User: The target is a bacterial transcription factor zinc-finger domain-containing protein.

Target sequence: MNCKNCGAPLRLVEERDYFWCEYCDTYYFPQALSPDGVKLLGQEDSGVSCPVCNIPLSTGAIEGARVLHCRKCRGILAKQTVFYHVVKYKRATASGPPDPPRPLNREELKRRVNCPHCGQLMDTHPYYGPGNCVVDTCIRCGVIWLDYGEITVITNAPGRDRGGG

Starting minibinder: HLEIKPKVVARPKEYDTGEFQFEVFAKVREGNELKETFVYLSAEDGLPEGSSDDDVERKAREKIRRKFNQQ

Predicted starting complex, target first:
Amino acid sequence: MNCKNCGAPLRLVEERDYFWCEYCDTYYFPQALSPDGVKLLGQEDSGVSCPVCNIPLSTGAIEGARVLHCRKCRGILAKQTVFYHVVKYKRATASGPPDPPRPLNREELKRRVNCPHCGQLMDTHPYYGPGNCVVDTCIRCGVIWLDYGEITVITNAPGRDRGGG
Amino acid sequence: HLEIKPKVVARPKEYDTGEFQFEVFAKVREGNELKETFVYLSAEDGLPEGSSDDDVERKAREKIRRKFNQQ
């Protein structure tokens, strides 16, 4: 895979799911870095750690909105307002048939994690919207932690708000 | 010391789960800081499916105040 700006061979950055042109300092993300559609921006947010893996979160983007992403578990920390709008957009523009209904996995309700911003124990609860995902939220900081794959599950779950398909 | 302006943004939808909740957006002012948050409320919060927006928003205010007062 060659740099589209200068033609040089791209360098795979050690299983971080992106390529880097060391000559142009240009970043290339594979189409669909994950089912959740997170594009990595190559920067770590100092002082904010993954609530599961306890490593620094990286700056990423989903549908043009800034999020934090864990390179190890691929979970997402987002403002709840970002999550709300991203989910609404992705469901409204979704195409193809939805997934079958998914039952709630009650074992996921047992995990406890602390908010990366304030340290307070997060609220672990069903989203109660499409997909029956178990999410972690911090009402005080207005953030939500999403495990890898949960945005995709929510996007593909059945519902009348889902577009085209 | 908290100013809380809640607004119901989603009422329970028909999903195959059989469970329901209200989704409430809130602007919360704590001193000079304005924060935006979402809170989810259900039957566990004493809210039947047909609860009025006023009842839901009152419970949302109580839950937000409780969470902001936790240390």

Every structure and binding effect discussed here is computed, not measured.

For the first step, in which direction does Lys13Leu + Gln21Glu push binding?

Reply: Sharply downward, in the prediction. Binder loop residue Gln21 rests against target Tyr128, while Lys13 has no steady partner. The variant cannot be placed reliably on the target. A charge beside that aromatic ring may be costly, but either mutation could be responsible.

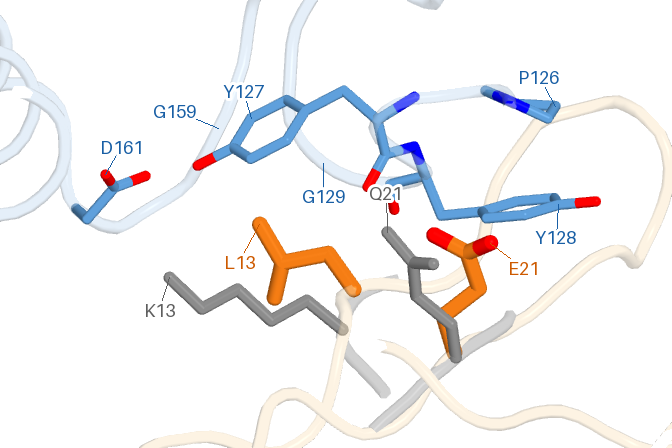
Gln21Glu and Lys13Leu overlaid on the earlier pose, with old side chains gray, new ones orange and target residues, including Tyr128 and Asp161, blue. Dashes in these pictures mark polar contacts in a single prediction; only those that persist from model to model count as bonds in the text.

User: How would Lys35Arg + Phe68Tyr change the interaction with the target?

Reply: It is predicted to weaken it. In the binder's helix, Phe68 lies against target Ile139 and Arg140 and hydrogen-bonds to the latter through its backbone. The more polar tyrosine keeps only the Arg140 packing. On the binder's third strand, Arg35 still leaves a positive charge near that arginine.

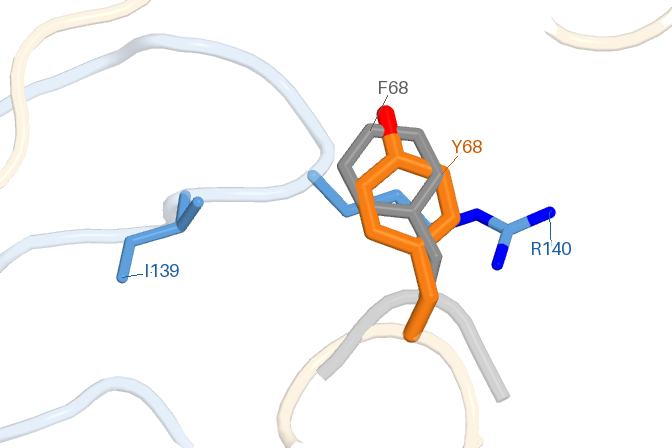
Phe68Tyr beside target Ile139 and Arg140.

User: Would swapping the incumbent for the Gln21Ile + Thr37Lys variant improve our hit?

Reply: No, it is a large predicted setback, with no dependable bound structure. Thr37, on the binder's third strand, hydrogen-bonds to target Gln80 and the backbone of Ile139. A long, charged lysine probably fits poorly there, though the binder also loses Gln21 beside target Tyr128.

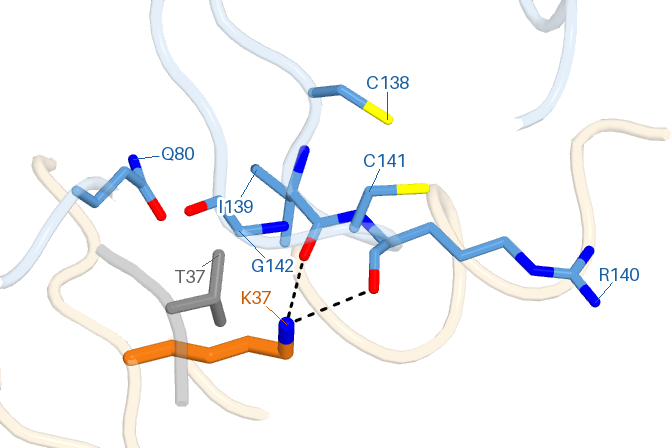
Thr37Lys with target Gln80, Ile139 and Arg140.

User: What happens to binding if we go with Asp45Asn + Lys67His?

Reply: Modelled binding gets weaker. The binder's helical Lys67 forms a salt bridge with target Asp123, bonds through its backbone to Gln120 and touches Ile139. Histidine retains only the Ile139 contact, although binder Lys63 takes over the salt bridge. Loop position 45 has no stable contact either way.

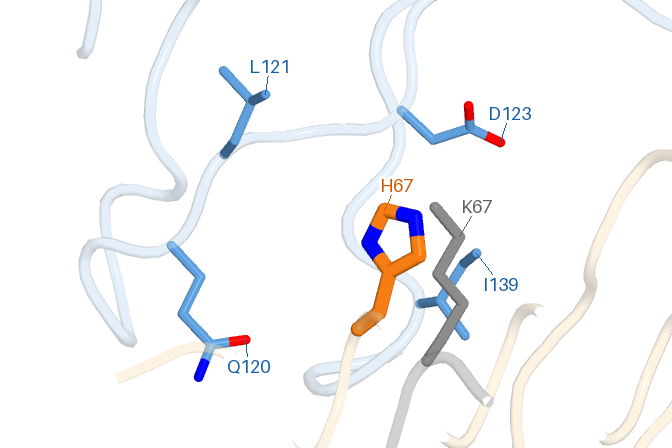
Lys67His near target Gln120, Asp123 and Ile139.

User: Will Glu30Asp + Phe38Thr let the binder engage the target more strongly?

Reply: No, far less strongly by prediction, and no convincing complex emerges. On the binder's strands, Glu30 pairs with target Arg140 and Phe38 covers target Gln80, Thr81 and Tyr84. Both replacements are smaller, so lost reach and lost aromatic packing are plausible causes.

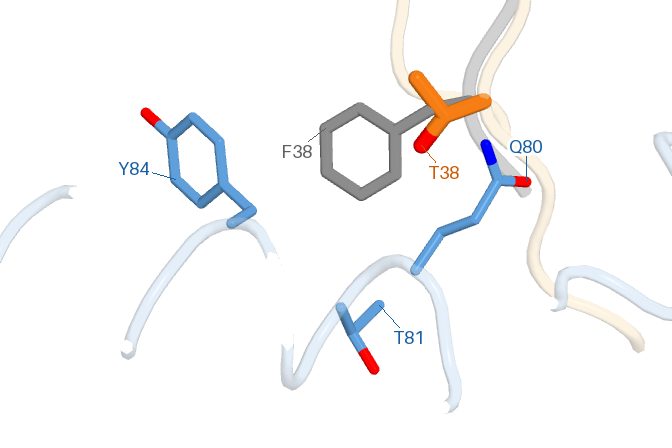
Phe38Thr overlaid on the earlier pose, with target Gln80, Thr81 and Tyr84.

User: Does Ile64Val + Lys67His weaken the interaction?

Reply: No, the computed interaction tightens, and this becomes the incumbent. His67 gives up the salt bridge to target Asp123 but keeps its other contacts and adds a side-chain hydrogen bond to target Gln120. Binder Lys63 picks up Asp123, and binder Gln70 settles against Gln120. In the same helix, Val64 only grazes target Ile139, as isoleucine does. Since Lys67His loses when paired with Asp45Asn, its value seems to depend on context.

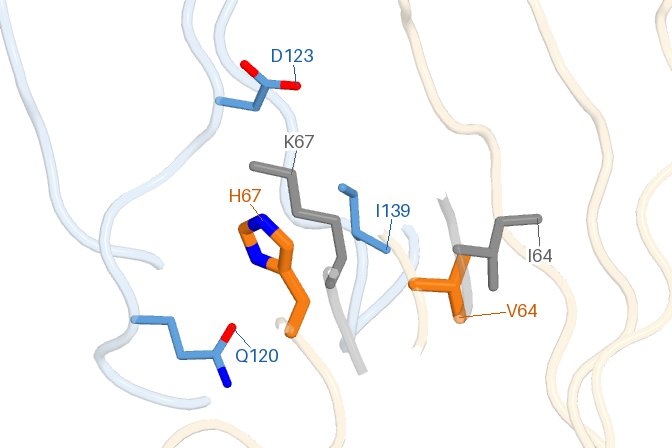
Lys67His and Ile64Val with target Gln120, Asp123 and Ile139.

User: In which direction does Thr37Trp + Tyr40Ile push binding?

Reply: Steeply downward in the prediction, leaving the binder's placement uncertain. Tryptophan puts a bulky ring where the small Thr37 bonds to the backbone of target Ile139. On the same strand, isoleucine removes the ring that meets target His125 and Tyr128. Either could spoil the fit.

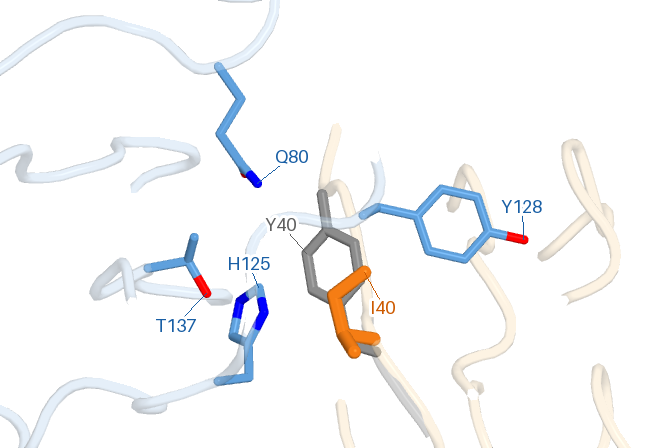
Tyr40Ile overlaid on the earlier pose, near target His125 and Tyr128.

User: How would Gln21Glu + Phe38Leu change the interaction?

Reply: It is expected to weaken it greatly, and no reliable arrangement is found. In the incumbent, Gln21 hydrogen-bonds to the backbone of target Pro126, and glutamate cannot donate that bond. Leucine also replaces the binder ring resting on target Gln80, which may add to the damage.

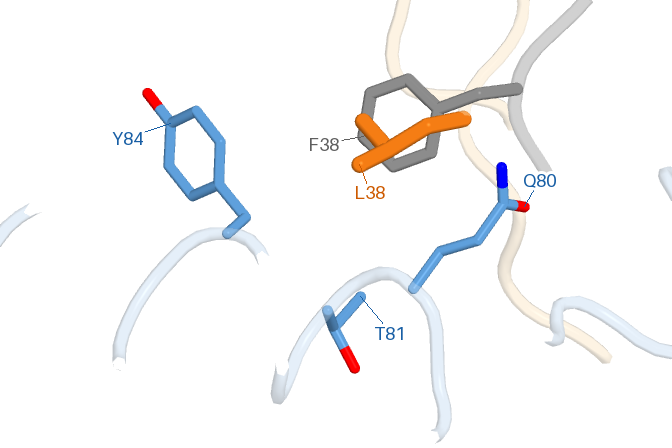
Phe38Leu facing target Gln80, Thr81 and Tyr84.

User: Would swapping the incumbent for Gln21Phe + Val64Tyr improve our hit?

Reply: No, the prediction is a severe setback with no settled binding mode. Phenylalanine might pack against target Tyr128, but cannot replace the hydrogen bond to Pro126. Tyrosine may also crowd the binder's helix where Val64 just brushes target Ile139.

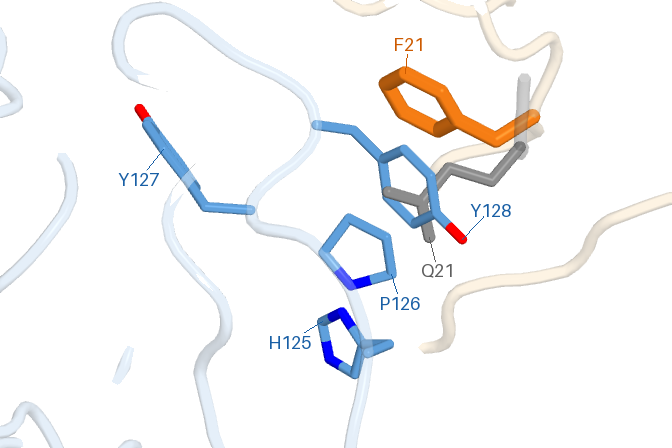
Gln21Phe alongside target His125 through Tyr128.

User: What happens to binding with Gln21Tyr + His67Thr?

Reply: Predicted binding gets much weaker. Tyr21 lies against target His125 and Pro126, giving up the Pro126 hydrogen bond and the Tyr128 contact. Thr67 keeps its backbone bond to target Gln120 but leaves Ile139, and binder Gln70 loses Gln120. Both sites probably contribute.

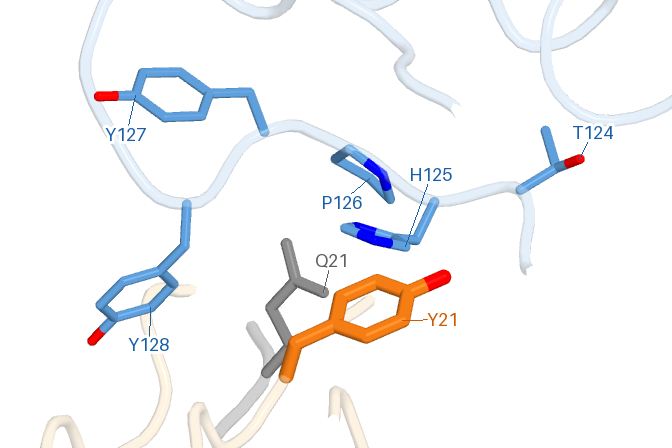
Gln21Tyr alongside target Thr124 through Tyr128.

User: Will Asp16Thr + Glu23Val let the binder engage more strongly?

Reply: No, less strongly, as modelled. Binder loop position 16 loses a faint touch on target Asn132, while Val23, on the second strand, meets target Tyr128 as glutamate does. These small changes do not explain the decline.

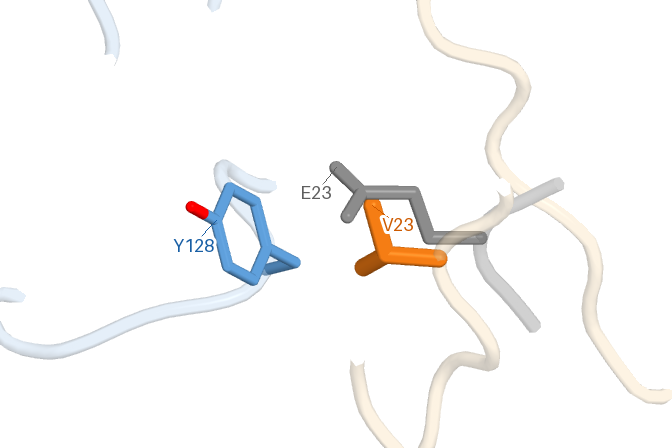
Glu23Val next to target Tyr128.

User: Does Glu14Asp + Gly50Asp weaken the interaction?

Reply: No, the predicted interaction tightens greatly, and both mutations join the incumbent. Binder Glu14 sits near the like-charged target Asp161. In the variant the binder shifts, and the shorter Asp14 packs against target Tyr128 and hydrogen-bonds to Asn132. Its loop neighbours engage too, Pro12 with target Tyr128 and Gly129, and Tyr15 with target Pro101, while binder Glu23 and Tyr40 release Tyr128. Loop position 50 has no steady contact before or after, so Asp14 is the likelier cause, though this step does not isolate it.

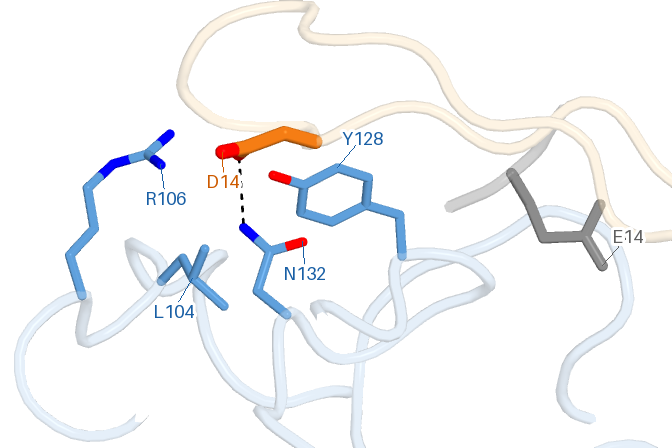
Glu14Asp, with the old binder laid onto the new pose, near target Tyr128 and Asn132.

User: In which direction does Asp14His + His67Ala push binding?

Reply: Far downward, by computation. His14 still touches target Tyr128 but loses the bond to Asn132, and neighbouring binder loop residues shed contacts. Ala67 retains the contacts with target Gln120 and Ile139, which points tentatively to the loop as the problem.

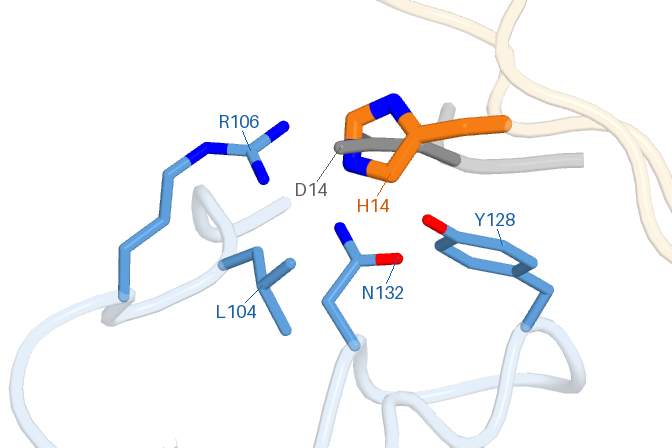
Asp14His with target Arg106, Tyr128 and Asn132.

User: How would Lys13Arg + His67Arg change the interaction?

Reply: It would weaken it markedly, according to the prediction. Arg67 gains a salt bridge to target Asp123 but loses its backbone bond to Gln120. Arg13 only skims target Tyr128, and binder Pro12 and Tyr15 lose some packing. The new charge pair apparently cannot offset those losses.

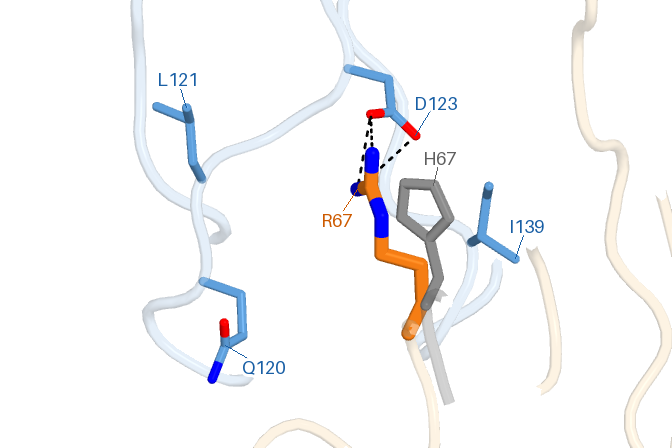
His67Arg near target Gln120, Asp123 and Ile139.

User: Would replacing the incumbent with Gln21Arg + Glu30Ala improve our hit?

Reply: No, it is a major computed setback. Arg21 still packs against and bonds to target Tyr128, but lacks glutamine's bonds to the Pro126 and Tyr128 backbone. Ala30 removes the salt bridge to target Arg140, and binder Asp14 also disengages. Polar anchoring seems to suffer on both sides of the interface.

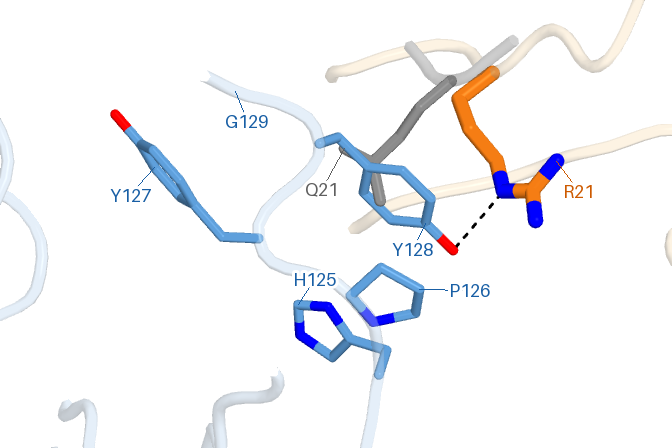
Gln21Arg alongside target His125 through Gly129.

User: What happens to binding if we go with Glu19Leu + Lys35Tyr?

Reply: It gets far weaker in the prediction, with no trustworthy complex. Binder loop residue Glu19 forms a salt bridge with target Arg106 and a hydrogen bond with Tyr128, and leucine can make neither. That may outweigh any relief from removing Lys35's charge near target Arg140.

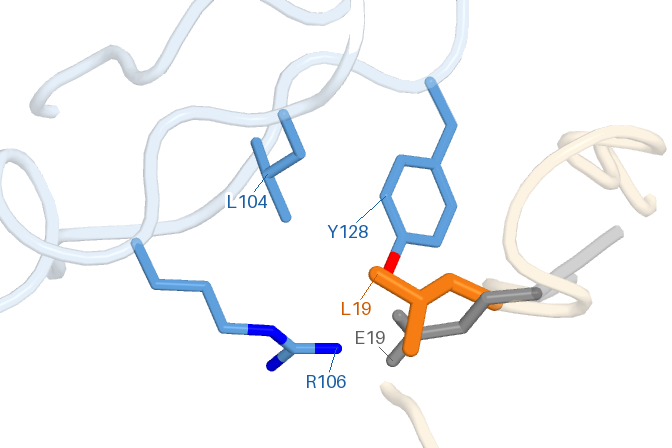
Glu19Leu with target Leu104, Arg106 and Tyr128.

User: Will Gln21Ile + Phe25Ile let the binder engage more strongly?

Reply: No, it is expected to engage much less strongly. Ile21 stays against target Tyr128 but cannot hydrogen-bond to the backbone there, and binder Asp14 loses target Asn132. On the second strand, Ile25 drops a marginal contact with target Thr81. Packing alone appears insufficient at position 21.

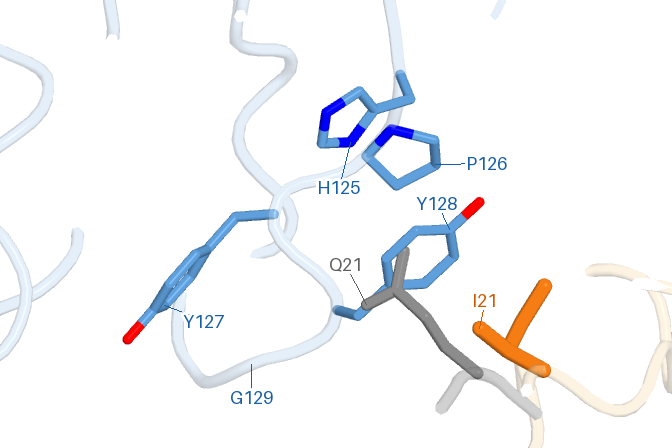
Gln21Ile beside target Pro126, Tyr127 and Tyr128.

User: Does Asp14Lys + Phe38Trp weaken the interaction?

Reply: Yes, the modelled interaction weakens greatly. Lys14, longer and opposite in charge, loses target Tyr128 and Asn132, and the loop around it makes different contacts. Trp38 holds target Gln80 and Tyr84 but loses Thr81. The loop change looks more disruptive, though both may matter.

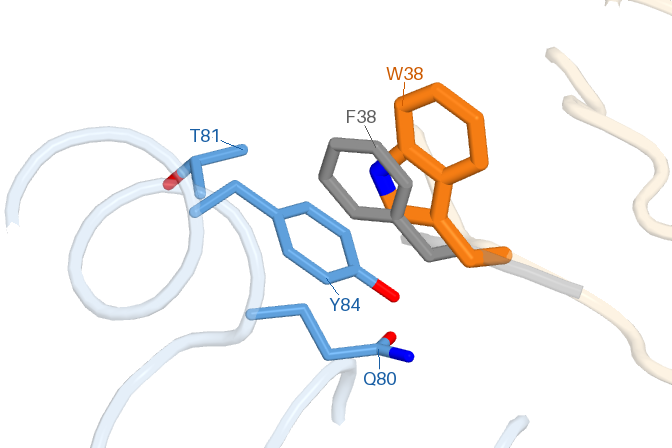
Phe38Trp facing target Gln80, Thr81 and Tyr84.

User: In which direction does Asp14Thr + Thr37Tyr push binding?

Reply: Strongly downward in the prediction, with no clear bound position. Tyrosine is probably too large to reproduce Thr37's hydrogen bonds to target Gln80 and Ile139, and the branched Thr14 may not hold target Asn132 as aspartate does.

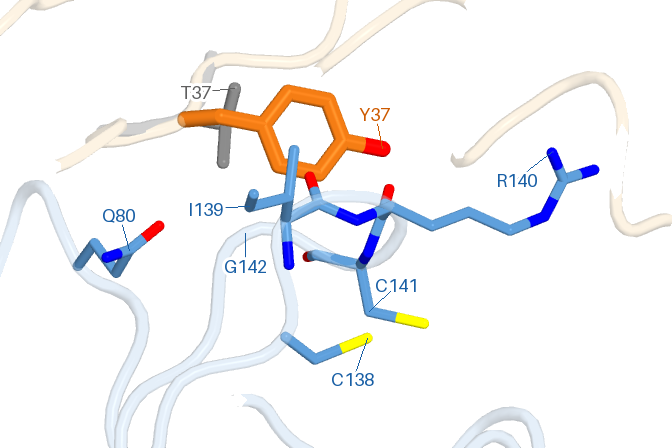
Thr37Tyr overlaid on the earlier pose, with target Gln80, Ile139 and Arg140.

User: Which design is best overall?

Reply: The incumbent carrying Glu14Asp + Gly50Asp + Ile64Val + Lys67His. It is predicted to bind far better than the start, with a confidently modelled interface.

Final sequence: HLEIKPKVVARPKDYDTGEFQFEVFAKVREGNELKETFVYLSAEDGLPEDSSDDDVERKAREKVRRHFNQQ

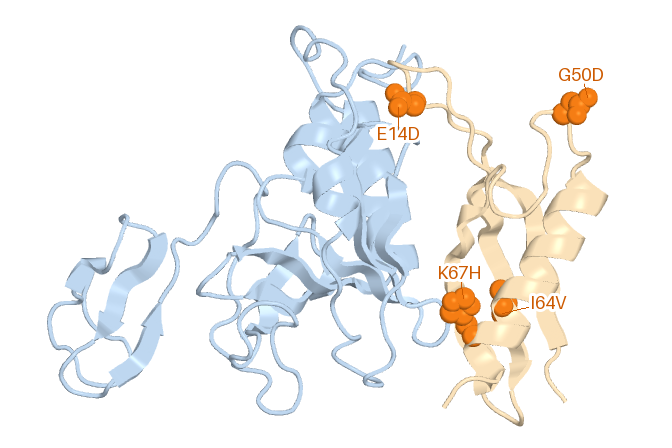
The whole final complex, with the target pale blue, the binder pale orange and side chains that differ from the start as orange spheres.

User: What does this target want from a binder?

Reply: The predictions favor a binder loop that combines packing and precise polar bonds around target Tyr128. That means a short acid at 14 for target Asn132, glutamate at 19 for target Arg106, and glutamine at 21 for the target backbone, with binder Pro12 and Tyr15 packing alongside.

On the strands, they favor Glu30 opposite target Arg140, a small hydroxyl side chain at 37 between target Gln80 and Ile139, phenylalanine at 38 against the target helix, and tyrosine at 40 by target His125. In the binder's helix, Val64, His67 and Phe68 gather around target Ile139.

Because the mutations come in pairs, individual preferences remain inferences. Still, the predictions argue against replacing Gln21, adding bulk at 37, exchanging either interface phenylalanine at 38 or 68, or removing the acids at 14, 19 and 30.